# Swapping side chains on a minibinder for APOBEC-3H

APOBEC-3H from the rhesus macaque, Macaca mulatta, is an enzyme that converts cytosine to uracil in DNA. The site studied here combines loops rich in aromatic and positively charged residues with a helix lined with arginines.

Target sequence: MALLTAKTFSLQFNNKRRVNKPYYPRKALLCYQLTPQNGSTPTRGHLKNKKKDHAEIRFINKIKSMGLDETQCYQVTCYLTWSPCPSCAGELVDFIKAHRHLNLRIFASRLYYHWRPNYQEGLLLLCGSQVPVEVMGLPEFTDCWENFVDHKEPPSFNPSEKLEELDKNSQAIKRRLERIKSRSVDVLENGLRSLQLGPVTPSSSIRNSR

Starting binder, a helical protein of 91 residues: GLREMYWGMADILKAVAKKLYKEGFISKSQLEDLIFVALSMADINYTDALEGPEEPMSAEEFYEEFAQFAKSKLSEEAFERYKKLLEEALQ

Every structure and every verdict on binding here came from computation, with no experimental measurement behind it. Each mutant was built on and compared with the working design, meaning the best binder up to that point.

## Asp11Trp/Val37Asn

Asp11, on the binder's first helix, formed a salt bridge with target Arg18, while Val37, on the second helix, rested against target Trp115. Modeling suggested that, upon Asp11Trp/Val37Asn, the binder lost much of its affinity.

The mutant could not be placed reliably on the target. Losing a charge pair and putting a polar amide beside an aromatic ring could both have hurt, but their effects could not be separated.

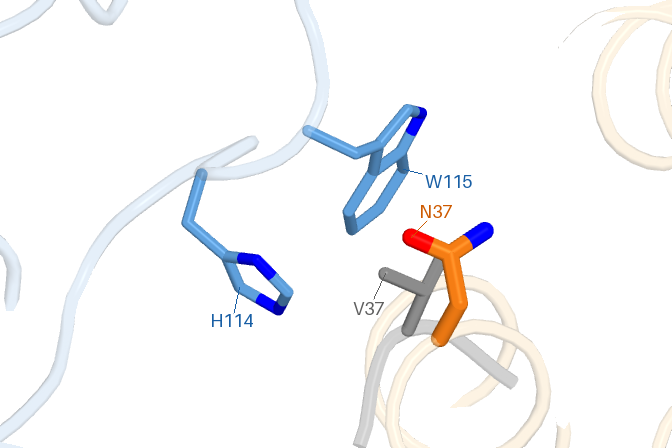
Val37Asn near target His114 and Trp115, with the old side chain in gray, the new one in orange and the target's residues in blue. The close-ups each come from a single predicted structure, whose polar contacts are dashed; the discussion ignores those that don't recur across predictions.

## Thr47Ile/Asp48Gly

On the second helix, Thr47 touched target Pro25 and hydrogen-bonded to the backbone of target Arg26, and Asp48 hydrogen-bonded to target Tyr113. The Thr47Ile/Asp48Gly form was predicted to grip the target about as tightly as the starting binder.

Isoleucine lay against the target's Pro25, Arg26 and Trp82, while glycine made no lasting contact. Extra nonpolar contact may have offset the missing hydrogen bonds. Neither swap was kept.

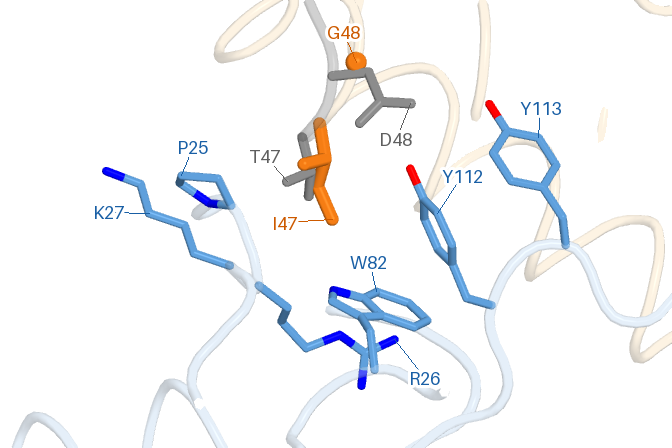
Thr47Ile/Asp48Gly with target Pro25, Arg26, Trp82 and Tyr113.

## Asp43Tyr/Pro53Val

Asp43, midway along the second helix, paired with target Arg26 and touched target Trp82. Pro53, in a binder loop, had no regular partner. After Asp43Tyr/Pro53Val, the binder was expected to bind far more loosely.

No dependable arrangement of the complex emerged. A bulky ring may have fitted poorly where the small acid sat, or losing proline may have altered the loop.

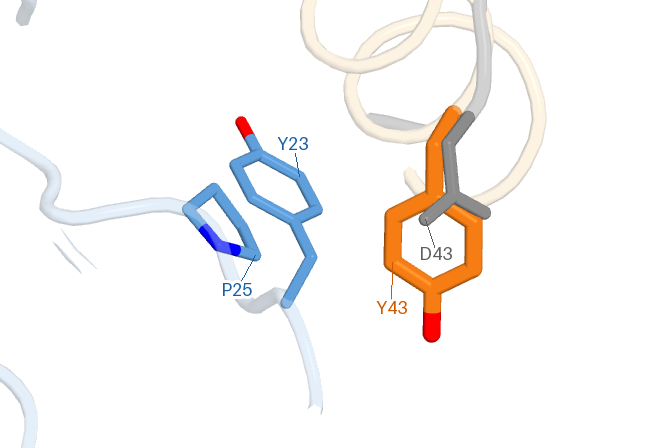
Asp43Tyr near target Tyr23 and Pro25, with the old binder laid onto the new pose.

## Val37Met

This mutant changed only Val37, the second-helix neighbor of target Trp115. Val37Met led to a large predicted loss of affinity.

Methionine still reached the tryptophan, but binder Glu32 and Asp33 lost their respective salt bridges to target Arg175 and Arg176, and binder Phe36 left target Ile173. The longer side chain may have nudged the binder away from the target's helix, suggesting that this spot suited compact valine.

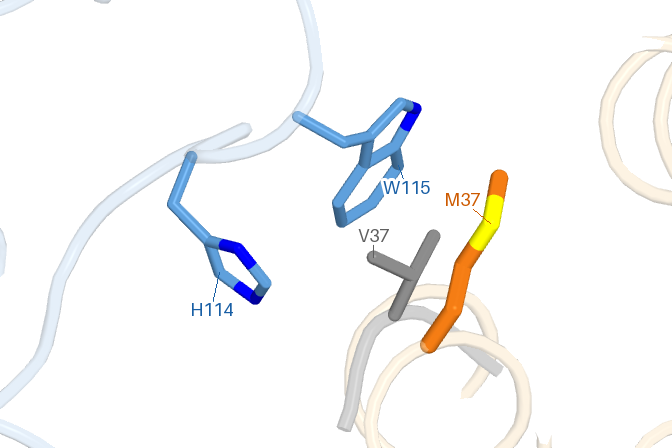
Val37Met beside target His114 and Trp115.

## Val37Leu/Glu65Asp

Val37 shared target Trp115 with Glu65, a third-helix residue that hydrogen-bonded to it and formed a salt bridge with target Arg116. Taken as a pair, Val37Leu/Glu65Asp was predicted to bind far less tightly than the working design.

The model gave no trustworthy placement. Both swaps were chemically mild, but leucine needs more room and aspartate has less reach, so either could have spoiled a close fit.

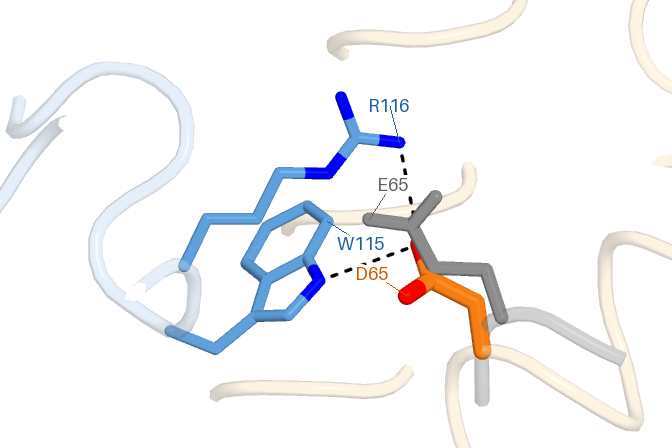
Glu65Asp beside target Trp115 and Arg116.

## Tyr46Leu

Tyr46, on the second helix, lay across the target's Tyr23, Tyr24 and Pro25. With Tyr46Leu, the binder's modeled hold on the target tightened, and this mutant became the working design.

Leucine itself had no consistent partner in this model. Binder Ser40 settled against target His114 and binder Glu65 against target Trp115, while binder Trp7 lost touch with target Val19 and Tyr23. A smaller side chain may have let the helices sit better, though the contacts offered no direct explanation.

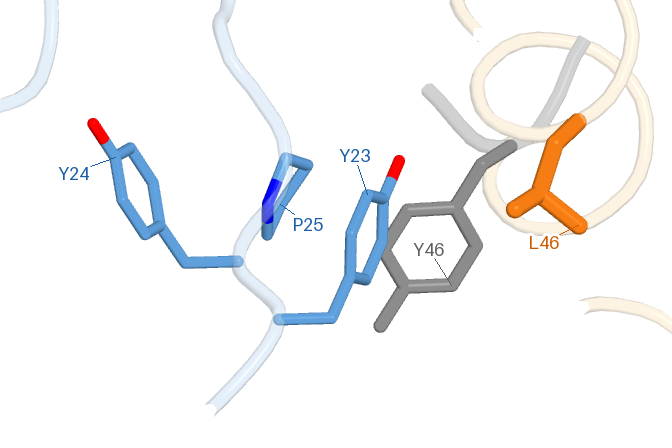
Tyr46Leu with target Tyr23, Tyr24 and Pro25.

## Asp33Glu

Asp33, early in the second helix, formed salt bridges with target Arg176 and Arg179. Modeling suggested that the binder retained about the same affinity upon Asp33Glu.

Glutamate held the same arginines, but the binder shifted and its Glu32 lost its salt bridges. Either acid seemed adequate for these flexible partners, and aspartate stayed.

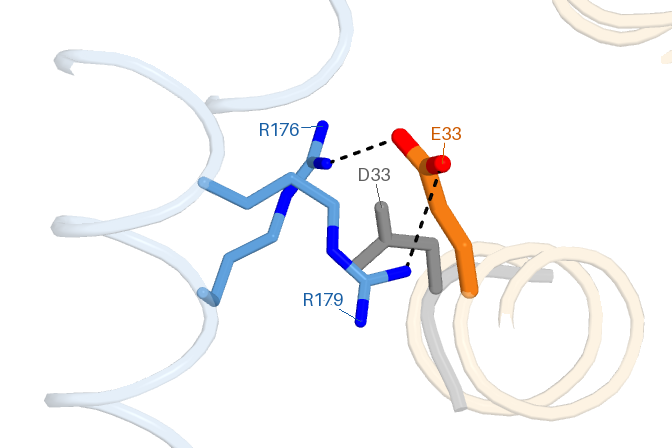
Asp33Glu with target Arg176 and Arg179.

## Asp48Phe

In the working design, Asp48 on the second helix hydrogen-bonded to target Tyr112 and Tyr113. The Asp48Phe form probably gripped the target less tightly, according to the prediction, and was set aside.

Phenylalanine leaned on the same tyrosines without hydrogen bonding. Its rigid ring may have been an awkward fit, although the contacts did not establish a cause.

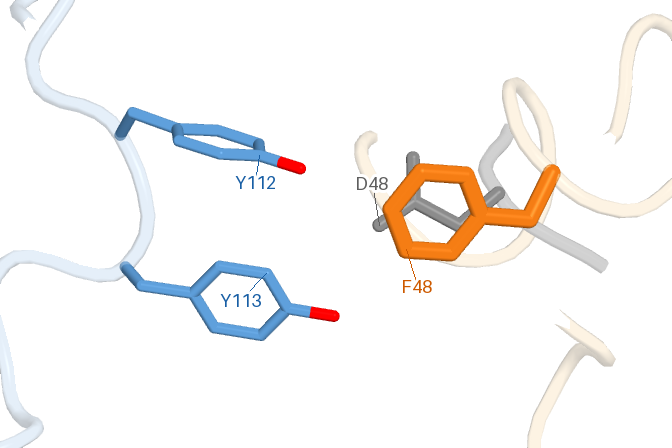
Asp48Phe beside target Tyr112 and Tyr113.

## Ser40His/Met41Trp

At the center of the second helix, Ser40 hydrogen-bonded to target His114, and both it and Met41 touched target Trp115. After Ser40His/Met41Trp, much looser binding was predicted.

The binder found no convincing position. Both swaps added bulk, so crowding was a plausible cause, but neither could be blamed individually.

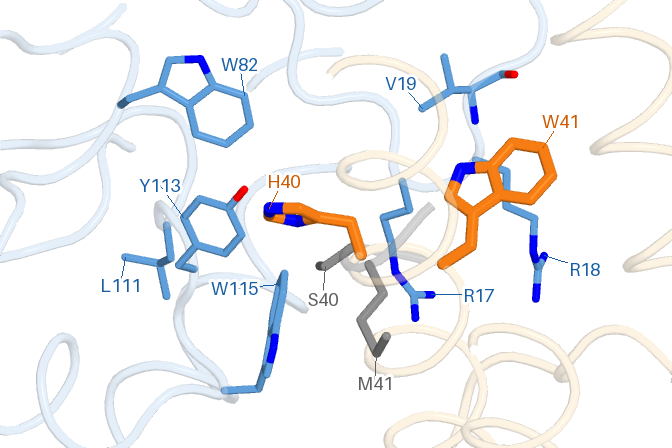
Ser40His/Met41Trp with target Arg17, Arg18, Trp82, Tyr113 and Trp115.

## Arg3Tyr/Leu39Glu

Arg3, on the first helix, touched target Tyr23, and Leu39, on the second, touched target Arg17. Arg3Tyr/Leu39Glu produced a predicted gain in affinity, and both swaps entered the working design.

Tyrosine hydrogen-bonded to target Arg18 and the backbone of target Val19, and nestled against target Lys21 and Tyr23. Glutamate added a salt bridge to target Arg17, and binder Glu4 paired with target Lys21. Removing a positive charge and adding a negative one likely suited this basic loop, with the credit belonging to the pair.

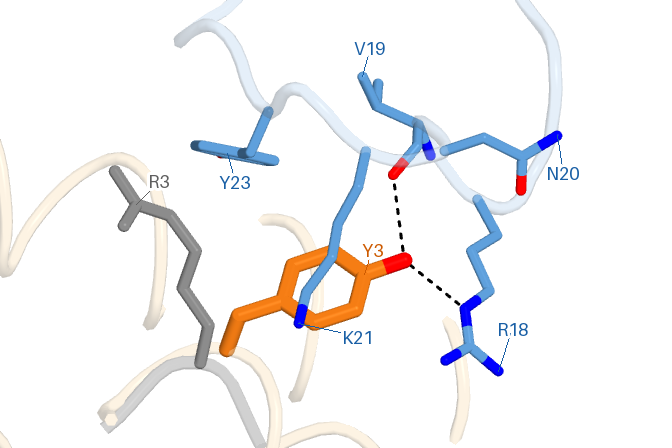
Arg3Tyr with target Arg18, Val19, Lys21 and Tyr23.

## Glu51Gln/Pro53Ile

Glu51, at the end of the second helix, now rested against target Pro25 and Lys27, while the binder's loop residue Pro53 still lacked a partner. Taken together, Glu51Gln/Pro53Ile was predicted to bind slightly more tightly than the working design, and so replaced it.

Glutamine kept the same neighbors, and isoleucine made no persistent contact. Binder Thr47 regained its hydrogen bond to the backbone of target Arg26 but lost one to target Tyr23. These contacts did not clearly explain the small gain.

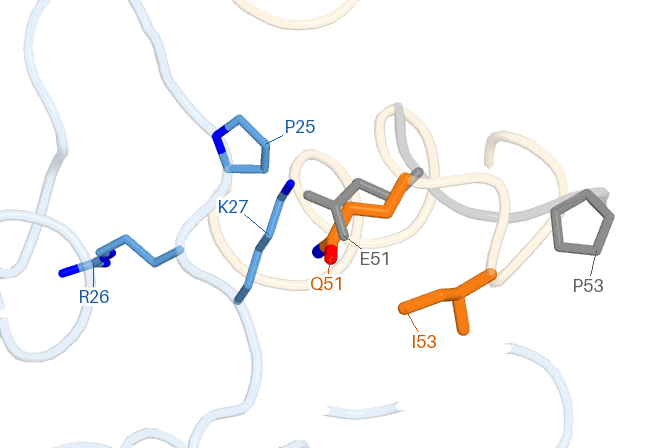
Glu51Gln/Pro53Ile with target Pro25, Arg26 and Lys27.

## Glu32Gln/Asp43Gln

Both of these second-helix acids formed salt bridges, Glu32 with target Arg175 and Arg179, and Asp43 with target Arg26. With Glu32Gln/Asp43Gln, the computed hold on the target was essentially unchanged.

Gln32 hydrogen-bonded to target Arg179. Gln43 met the target's Arg18, Val19 and Tyr24, hydrogen-bonding to the valine's backbone. These neutral interactions may have compensated for the lost charge pairs. The working design kept its acids.

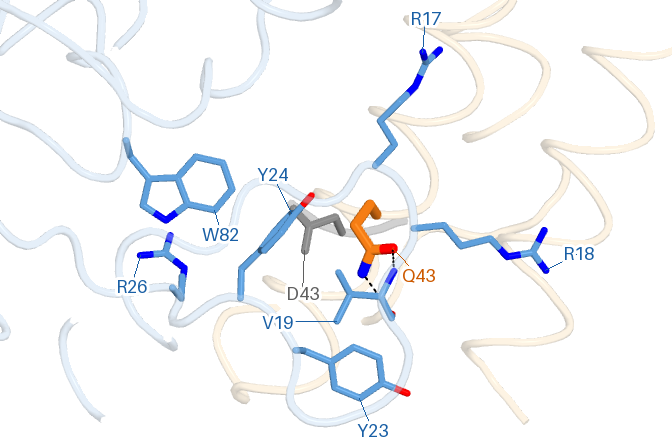
Asp43Gln with target Arg18, Val19, Tyr24 and Arg26.

## Trp7Glu/Asn45Val

Trp7, on the first helix, lay against target Arg18, and Asn45, on the second, hydrogen-bonded to target Tyr113. Modeling suggested that affinity stayed about level upon Trp7Glu/Asn45Val.

Glutamate formed a salt bridge with target Arg18 as binder Asp11 lost its own, and valine only grazed target Tyr113. The arginine seemed to have traded partners for no net benefit, and the swaps were not adopted.

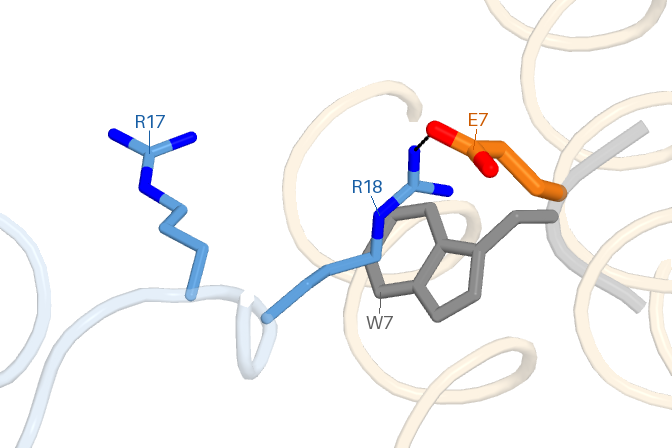
Trp7Glu beside target Arg17 and Arg18.

## Asp48Met

Binder Asp48 still hydrogen-bonded to target Tyr112 and Tyr113. The Asp48Met form was predicted to grip about as tightly as the working design, which stayed as it was.

Methionine rested on target Tyr112, and binder Asn45 lost its hydrogen bond to target Tyr113. The aspartate's hydrogen bonds thus appeared replaceable, and a flexible chain may have fitted more easily than phenylalanine's ring.

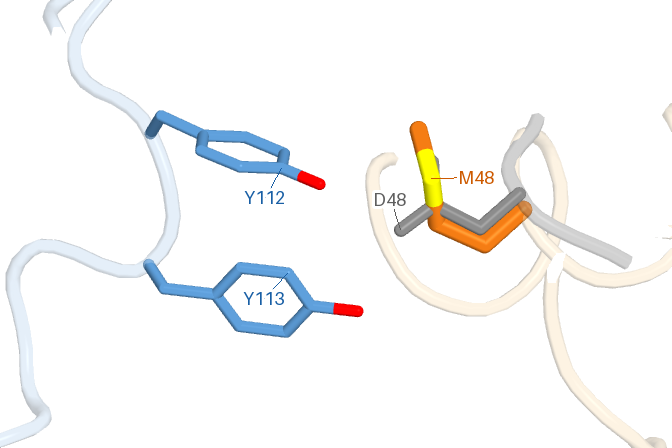
Asp48Met beside target Tyr112 and Tyr113.

## Asp48Ile/Phe69Met

This mutant changed Asp48, beside the same target tyrosines, along with Phe69, which met target Trp115 from the third helix. After Asp48Ile/Phe69Met, the binder was expected to bind much as before.

Isoleucine touched target Tyr113, while methionine only brushed target Trp115. Position 69 may have been less demanding than position 37, unless the two swaps offset each other. Neither was carried forward.

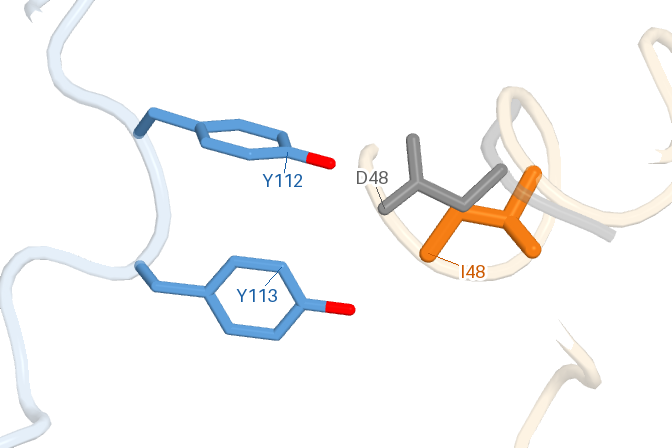
Asp48Ile beside target Tyr112 and Tyr113.

## Met41Ile

Met41 sat against target Trp115 from the middle of the second helix. Met41Ile gave roughly equal predicted affinity, so methionine stayed.

Isoleucine preserved the tryptophan contact, suggesting that a nonpolar side chain of similar size could do the same job.

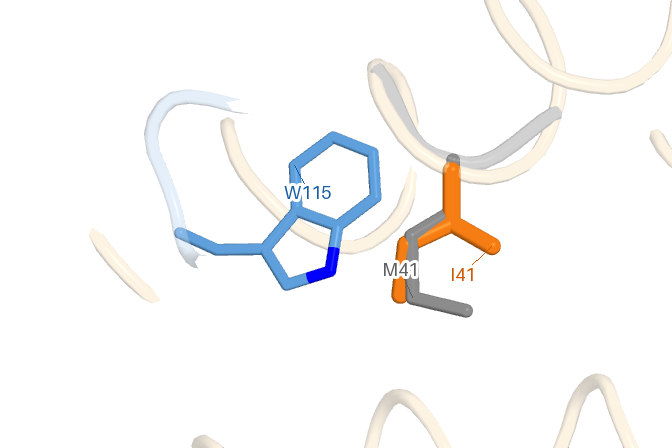
Met41Ile beside target Trp115.

## Glu32Phe/Asp48Met

Toward opposite ends of the second helix, Glu32 paired with target Arg175 and Arg179, and Asp48 bonded to target Tyr112 and Tyr113. Taken as a whole, Glu32Phe/Asp48Met might well bind as tightly as the working design, the model suggested.

Phenylalanine spread across the target's Ala172, Arg175, Arg176 and Arg179, and methionine again met target Tyr112. Aromatic rings can lie favorably against arginine, which may have made up for the salt bridges. The swaps were not kept.

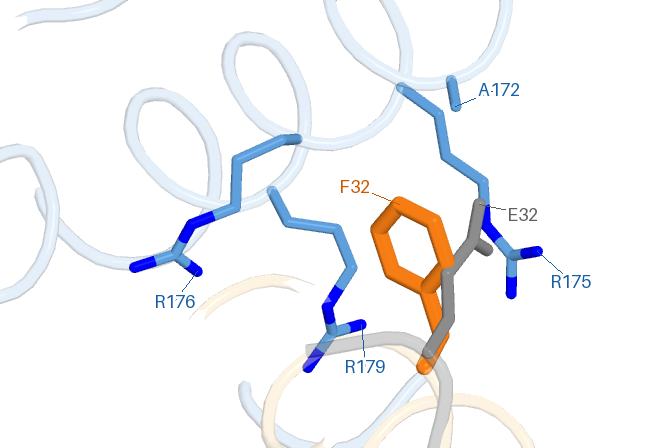
Glu32Phe with target Ala172, Arg175, Arg176 and Arg179.

## What the target wants from a binder

The best design carried Arg3Tyr/Leu39Glu/Tyr46Leu/Glu51Gln/Pro53Ile. Its predicted binding ranked far above that of the starting binder, and its interface was modeled with confidence.

Final sequence: GLYEMYWGMADILKAVAKKLYKEGFISKSQLEDLIFVAESMADINLTDALQGIEEPMSAEEFYEEFAQFAKSKLSEEAFERYKKLLEEALQ

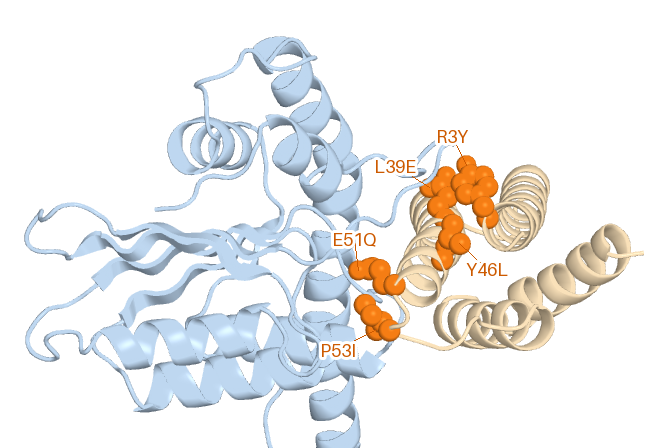
The whole final complex, with the target in pale blue, the binder in pale orange and the side chains that differ from the start as orange spheres.

The predictions favored a closely fitted second helix. Binder Val37, Ser40, Met41 and Ile44 gathered around target Trp115, backed by binder Glu65 and Phe69, while binder Phe36 spanned the target's loops and helix. Compact valine was preferred at position 37, and a medium nonpolar side chain served at 41. Phe36 and Ile44 were never varied, so their importance rested on contacts alone.

Around that core, the predictions favored partners for the target's arginines: an acid at binder position 33, and tyrosine at 3 together with glutamate at 39. Leucine beat tyrosine at 46, and glutamine at 51 with isoleucine at 53 added a little. Positions 32 and 48 accepted uncharged replacements, so not every salt bridge or hydrogen bond appeared essential.

The predictions argued most clearly against methionine at 37 and, tentatively, against phenylalanine at 48. Large rings at 11, 40, 41 or 43, asparagine or leucine at 37, and a shorter acid at 65 also looked risky, although each appeared only alongside another swap.